Tuning a nanobody against a bacterial NifU domain

The starting design is a 120-residue nanobody that the model cannot place on its target with any confidence. That target is a bacterial NIF system FeS cluster assembly NifU N-terminal domain-containing protein, and the sequence used here may be just one domain of it.

Target sequence: MKYSPDVIDHVQHPRNVGSLPVDGIDVGTGLVESPEHGVVTRLQIKVDSATGIINEARFKTFGCGFAIASSSIVTEWIKGQTLNKALAIKPADIEKALDLSSSKRHCSVLAEDAVKAAIADYRKKRG

Starting nanobody: EVQLLESGGGEVQPGGSLRLSCAASGFTIHSAFMGWYRQAPGKQREWVSWIDIDGSTDYAESVKGRFTISRDNAKNTLYLQMSSLRAEDTAVYYCAKLVYSEDPTPSFHWGQGTLVTVKP

Computed backbone of the complex, before any changes:
Amino acid sequence: MKYSPDVIDHVQHPRNVGSLPVDGIDVGTGLVESPEHGVVTRLQIKVDSATGIINEARFKTFGCGFAIASSSIVTEWIKGQTLNKALAIKPADIEKALDLSSSKRHCSVLAEDAVKAAIADYRKKRG
Amino acid sequence: EVQLLESGGGEVQPGGSLRLSCAASGFTIHSAFMGWYRQAPGKQREWVSWIDIDGSTDYAESVKGRFTISRDNAKNTLYLQMSSLRAEDTAVYYCAKLVYSEDPTPSFHWGQGTLVTVKP
Repeated sequence: MKYSPDVIDHVQHPRNVGSLPVDGIDVGTGLVESPEHGVVTRLQIKVDSATGIINEARFKTFGCGFAIASSSIVTEWIKGQTLNKALAIKPADIEKALDLSSSKRHCSVLAEDAVKAAIADYRKKRG
Repeated sequence: EVQLLESGGGEVQPGGSLRLSCAASGFTIHSAFMGWYRQAPGKQREWVSWIDIDGSTDYAESVKGRFTISRDNAKNTLYLQMSSLRAEDTAVYYCAKLVYSEDPTPSFHWGQGTLVTVKP
């Protein structure tokens, strides 16, 4: 089998696909791209301001199945986590969980970048 | 069979406007995640804009505020309205449909492209 069962599962049944209101003060939006591969991901989080916990995560990816799988798994991981815990996720964690080859590192890096961008946007909105 | 046919490209002066069209067949355009890409000579293909099933849109920073993606479900056609065109917008523009499949290798259906040239 060339692809891990987890990659196949997340491509066929991506979790948390969708959108959150961009202008919400409790919503952070990251829109990131990999120019080399033409892959684009938007990742959004909704944060409970009282607890600092990510209550919702949504993503959309245009590009490839490995990018879809990376975003799908990372949005599952960050739900229920603090912003600092979500920032601790590294591309290597995604690559290990999905058994991705090194040639697909751009997909896991893009997912990490999307989380970082979403959190940065949220924090900027909150001042 | 999915087919995408782009049209509306041509030559335009800086600051000018063009509307690109992508006539779709073999699927219902509002049930698919659609986008526009472009490729300048000697450059890699780059994302321009997308429109999702729910109608939400996003744009590359380089075109934000100047380009508008839209669709006409009755005509099964995707559009890219381009205004305030610049020399760096010169490229072949491609319509794209995202396809989910069992194979995680990227699954796009691409059109043939339409050339946009912004002349001095």

Every structure here is computed, and the effect of each swap is inferred from how a model rates the predicted interface, with nothing measured. Each candidate is made from the parent sequence, meaning the best design so far, and compared with it. Residues are numbered sequentially along each chain, with no antibody numbering scheme. CDR1, CDR2 and CDR3 are the nanobody's three variable loops.

The first candidate makes two CDR3 swaps, E102G and P104V, and ranks better than the start. A defined pose appears, in which V104 rests against target Y3 and F66 and forms a backbone-to-backbone hydrogen bond with target G65, while G102 grazes target Q12. Valine offers a nonpolar surface to the two rings, and trading away proline while adding glycine may let the loop settle. Neither swap can be credited alone, and both carry forward.

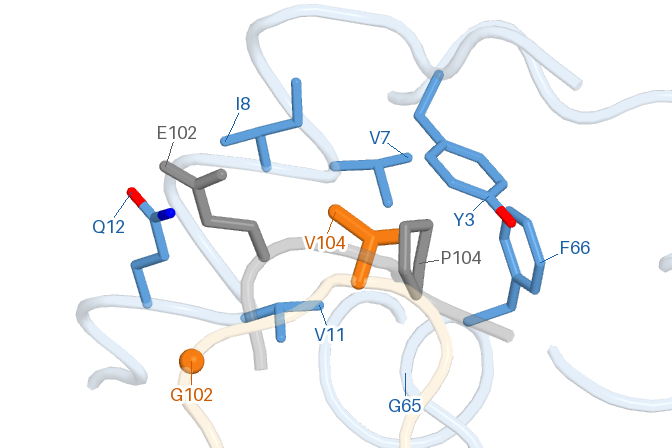
P104V and E102G near target Y3, V11, Q12, G65 and F66, with old side chains in gray, new ones in orange and target residues in blue. The close-ups each come from a single predicted structure, whose polar contacts are dashed; the text goes by what most predictions agree on, which may be fewer bonds.

Pairing G35E in CDR1 with Y59V in CDR2 gives a far poorer predicted binder. In the parent sequence, G35 lightly touches target F62 and Y59 brushes target L31, but the candidate has no reliable pose. A charged side chain may fit badly where glycine left room beside a phenylalanine, though losing the tyrosine could also matter.

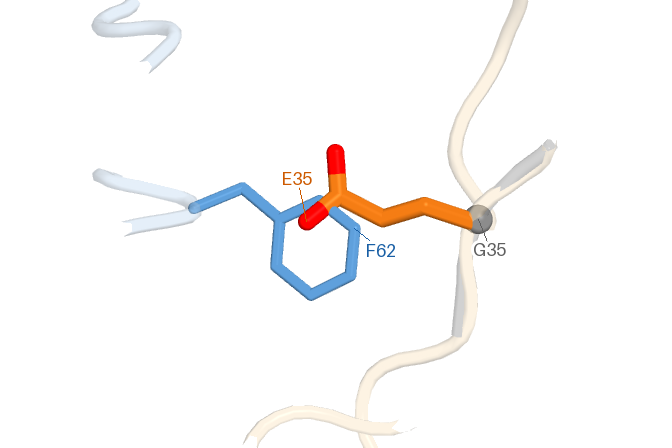
G35E beside target F62, with the candidate laid onto the pose of the parent sequence.

With L98Y in CDR3, the nanobody is far less likely to bind, by the model. Leucine lies against target F62 and G63, and with tyrosine in its place the model no longer settles on an arrangement. The larger, stiffer ring is plausibly too much for this space.

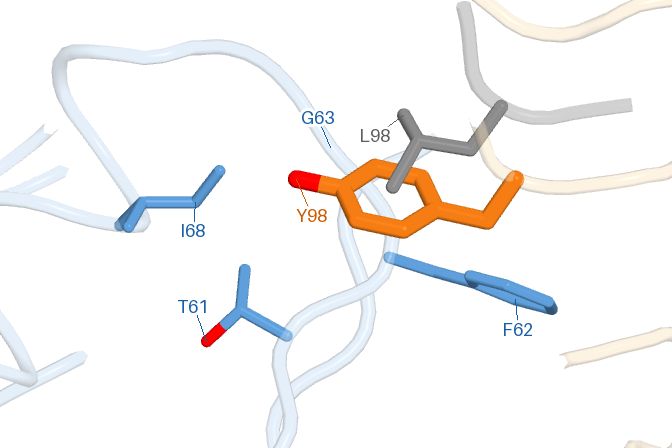
L98Y with target T61, F62, G63 and I68.

L98Q, at the same position, ranks far better. Glutamine keeps the contact with target F62 and adds a hydrogen bond to the backbone of target G63, while binder Y100 now leans on target V11. This site seems to suit a slim side chain whose polar tip can pair with exposed backbone, something leucine cannot do. Q98 joins the parent sequence.

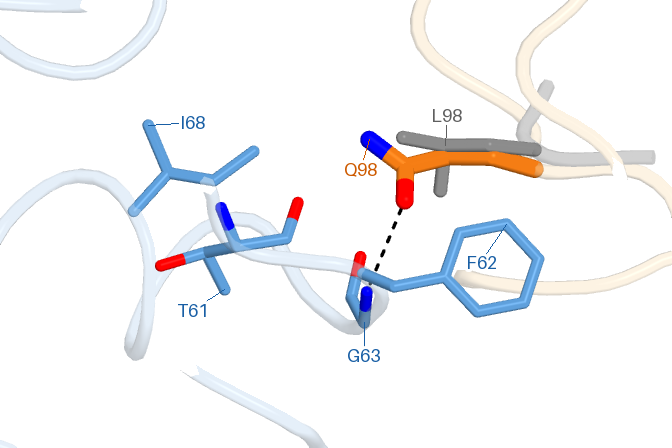
L98Q with target T61, F62, G63 and I68.

The next candidate combines A96V and V104W in CDR3 and is far inferior by the score. V96 presses on target F62, which alanine only skimmed, and binder D58 gains packing against target R42. However, W104 sits on target Q12, whereas valine lay against target Y3 and V11, and binder Y100 loses both its packing and its hydrogen bond with V11. The bulky tryptophan may dislodge this part of the loop, although the two swaps are not tested separately.

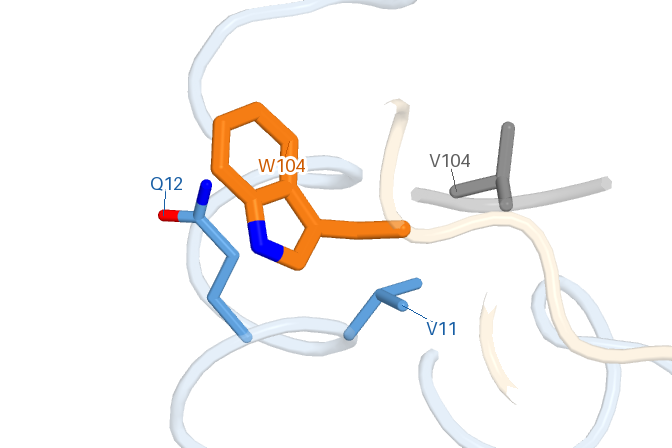
V104W near target V11 and Q12, with the old binder laid onto the new pose.

W50E, in CDR2, ranks far worse. The tryptophan spans target V40, R42, K60 and F62, all on strands, and without it the pose becomes uncertain. Glutamate might look like a good partner for arginine and lysine, but the result suggests that this spot needs a broad ring to cover the patch.

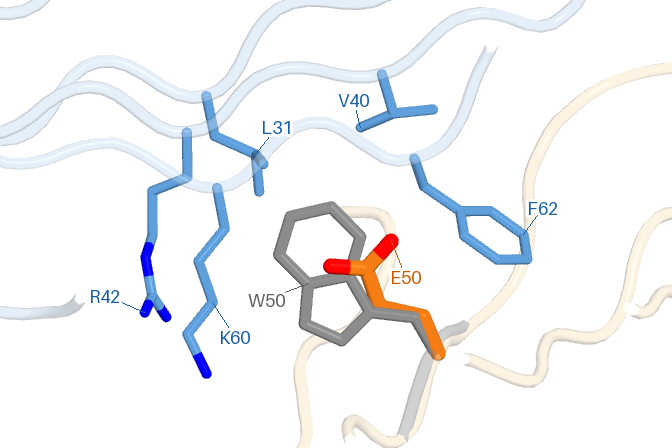
W50E among target L31, V40, R42, K60 and F62, with the candidate laid onto the pose of the parent sequence.

Lengthening a CDR2 side chain with D54E makes a poorer predicted binder. Aspartate forms a salt bridge with target K60, while glutamate finds no lasting partner. Elsewhere, binder D58 gains packing on target R42, and binder Y100 loses its packing on target V11. Since the charge is unchanged, the extra carbon probably puts the acidic group in a less useful place.

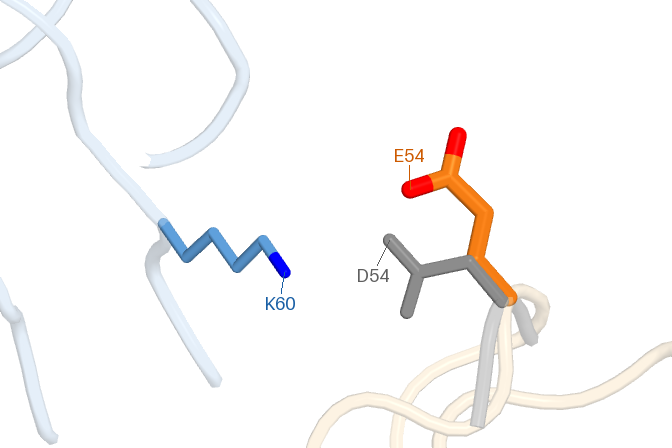
D54E beside target K60.

The candidate carrying W50I is far less likely to bind, by the model. Tryptophan's contacts with target V40, R42, K60 and F62 give way to an uncertain placement. Isoleucine is hydrophobic but smaller and branched, so nonpolar character alone appears unable to replace a wide, flat ring.

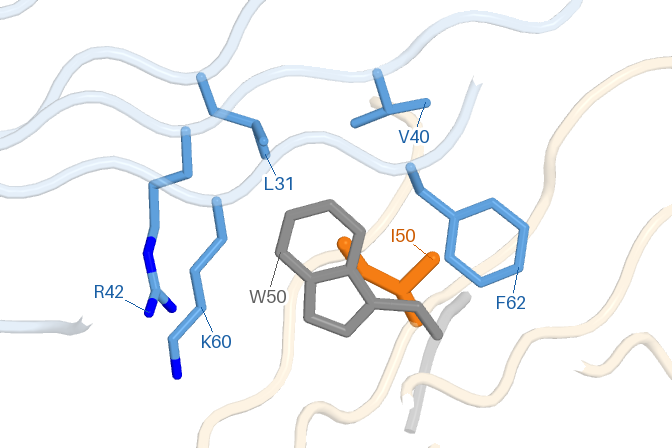
W50I among target L31, V40, R42, K60 and F62.

Back in CDR3, P106G is superior by the score. Proline has no consistent contact with the target, and glycine only brushes target C64 and G65. The more telling change may be nearby, where binder F108 now packs against target G38. A more flexible backbone could help by letting a neighbor reach the surface. G106 is kept in the parent sequence.

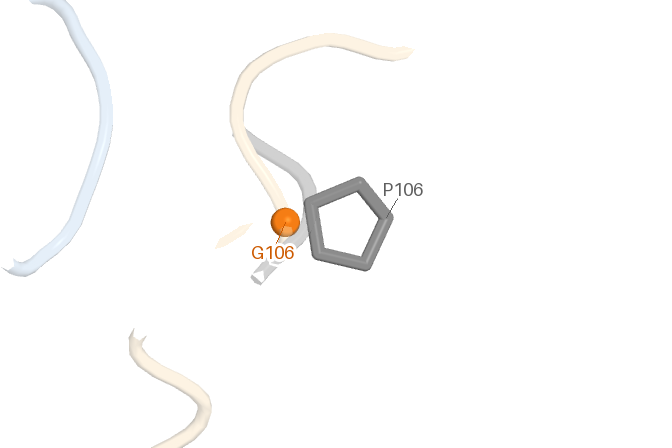
P106G in the nanobody, with no target residue close enough to be drawn.

D54E is tried on this updated parent sequence and again ranks worse. The salt bridge from aspartate to target K60 dwindles to a glancing contact with glutamate. Seeing this in a second background supports the idea that side-chain length matters here as well as charge.

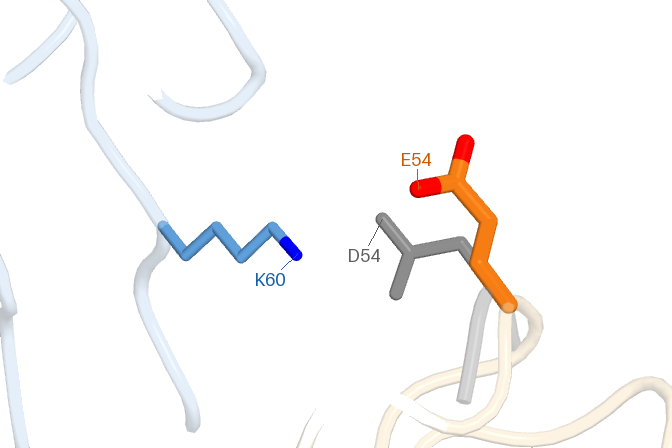
D54E shown with target K60.

T57V, in CDR2, yields a far poorer predicted binder. Threonine just reaches target R42, and valine makes no steady contact. The two are similar in shape, with a methyl replacing a hydroxyl, so the hydroxyl may help support the loop. The contacts themselves do not explain so large a drop.

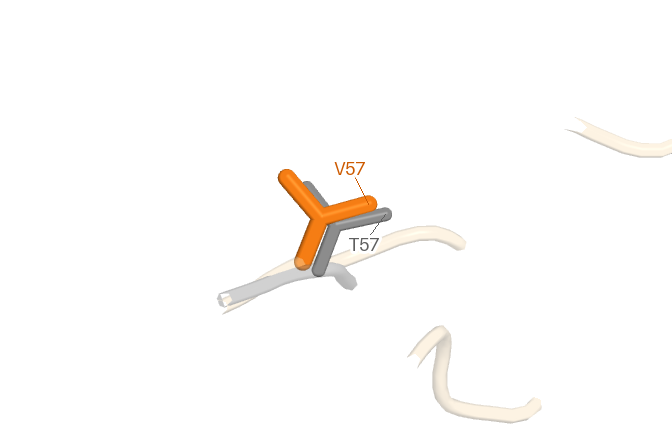
T57V in the nanobody, with no target residue near enough to appear.

Swapping one ring for another in CDR1, F33H is inferior by the score. Both side chains lie against target F62, so no lost contact accounts for the difference. Histidine is smaller and more polar, and may simply be a less suitable neighbor for the target's phenylalanine.

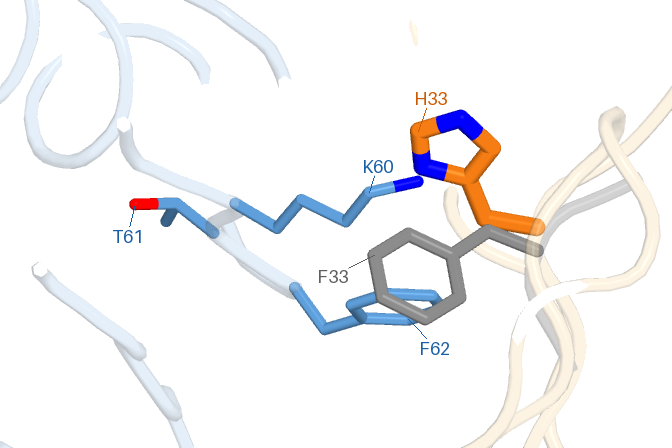
F33H with target K60, T61 and F62.

Together, D52G in CDR2 and Y100T in CDR3 rank worse. D52 had a salt bridge to target K60, while Y100 lay against target V11 and I68 and hydrogen-bonded to the V11 backbone. Neither shorter replacement holds a contact. Binder W47 also loses its backbone hydrogen bond to target E33, and new packing by binder W50 on target L31 and binder D58 on target R42 does not make up the difference. Either swap, or both, could be responsible.

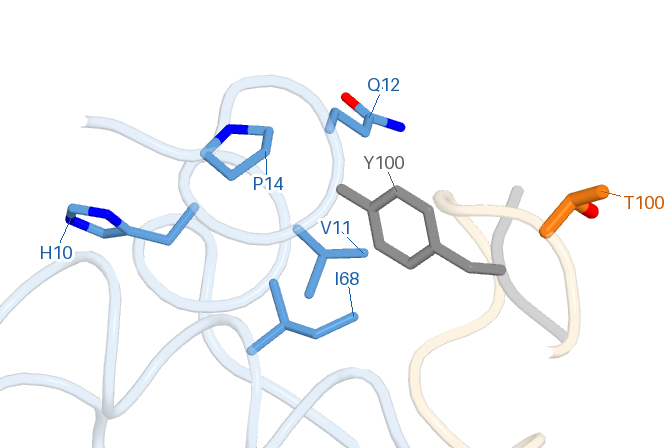
Y100T near target H10, V11, Q12, P14 and I68.

By the model, D58V in CDR2 leaves the nanobody far less likely to bind. The aspartate forms a salt bridge with target R42, and the valine version cannot be placed reliably. Valine has no charge to offer the arginine, which suggests that this pairing helps hold CDR2 in position.

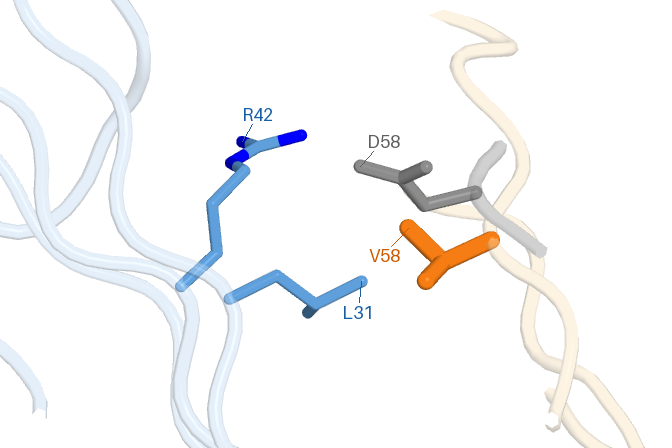
D58V with target L31 and R42.

W50E returns, now alongside G106, and once more ranks far worse. Tryptophan still covers target V40, R42, K60 and F62 in the parent sequence, and glutamate again leaves the pose unresolved. The improvement in CDR3 evidently cannot compensate for this change in CDR2.

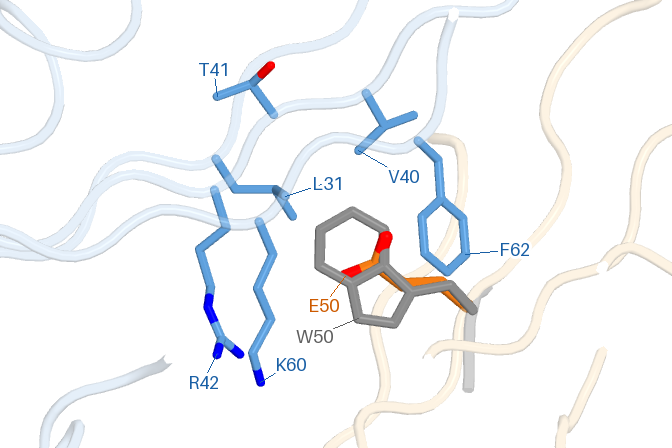
W50E among target L31, V40, T41, R42, K60 and F62.

A candidate with F33A in CDR1 and W50P in CDR2 is far inferior by the score. Both original rings touch target F62, with W50 also covering target V40, R42 and K60, and no dependable pose survives their removal. Proline may distort the backbone too. The other swaps at position 50 suggest that losing tryptophan would be enough, so the share due to F33A is unknown.

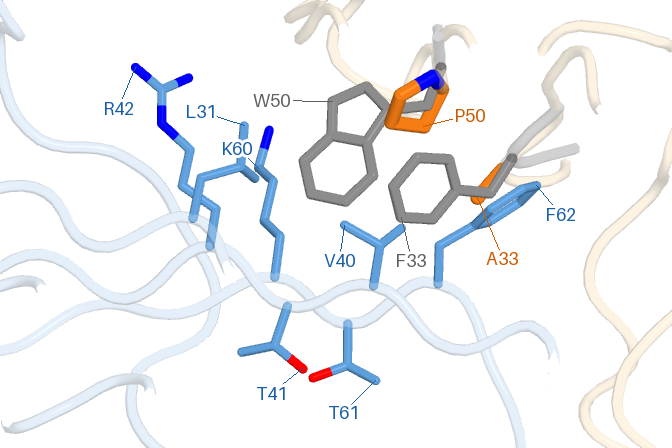
W50P and F33A near target V40, R42, K60 and F62.

D54N, in CDR2, is a poorer predicted binder. Asparagine is about the size of aspartate but neutral, and the salt bridge to target K60 disappears with no stable contact in its place, although binder D58 gains packing on target R42. Taken with D54E, this suggests that position 54 needs both the negative charge and the short reach.

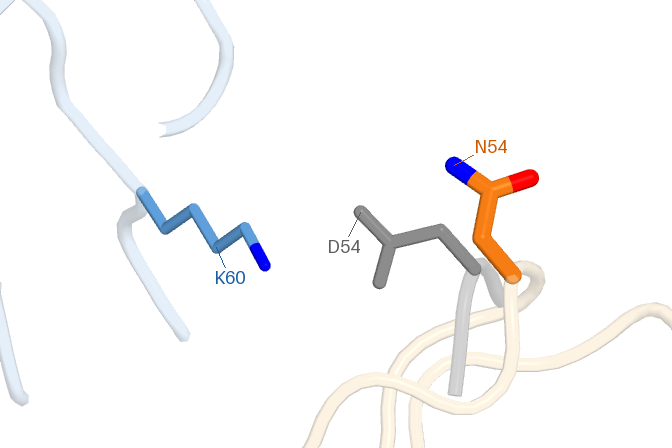
D54N beside target K60.

The best design overall carries E102G, P104V, L98Q and P106G, all in CDR3. It ranks far better than the start, and its predicted interface is confident.

Final nanobody: EVQLLESGGGEVQPGGSLRLSCAASGFTIHSAFMGWYRQAPGKQREWVSWIDIDGSTDYAESVKGRFTISRDNAKNTLYLQMSSLRAEDTAVYYCAKQVYSGDVTGSFHWGQGTLVTVKP

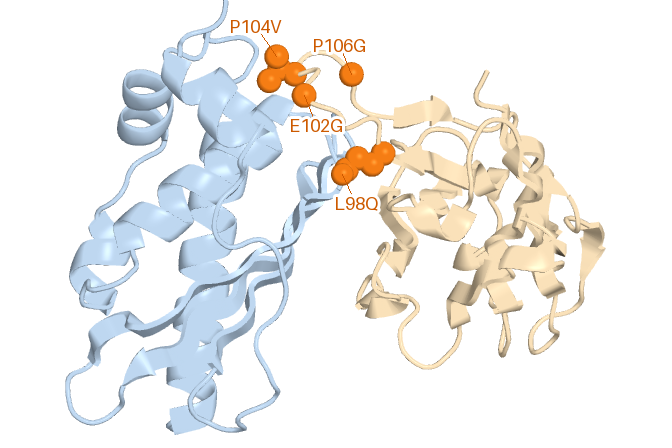
The whole final complex, with the target in pale blue, the binder in pale orange and the side chains that differ from the start as orange spheres.

Against this target, the predictions favor a binder that surrounds target F62 with aromatic and nonpolar surface. Binder F33, Y37, W50 and F108 supply the rings, joined by A96 and Q98. The nanobody's framework takes part, with Y37 hydrogen-bonding to the backbone of target G38 and W47 covering target L31, E33 and V40. Tryptophan is strongly preferred over glutamate or isoleucine at binder position 50, and phenylalanine over histidine at 33. Beside this patch, the model favors aspartates facing the target's positive charges, with binder D52 and D54 at target K60 and binder D58 at target R42.

In CDR3, the favored arrangement has glutamine at 98 to bond with the backbone of target G63, tyrosine at 100 to reach target V11 and I68, and a compact valine at 104 against target Y3, V11 and F66, with binder T105 also resting on Y3. Glycine is preferred to proline at 106, perhaps because it lets the loop fit more closely. The predictions argue against a bulky ring at binder position 98, a longer or neutral side chain at 54, and valine at 57 or 58. Less certainly, because those swaps came in pairs, they also argue against a charge at 35, a large ring at 104 and shorter side chains at 52 and 100.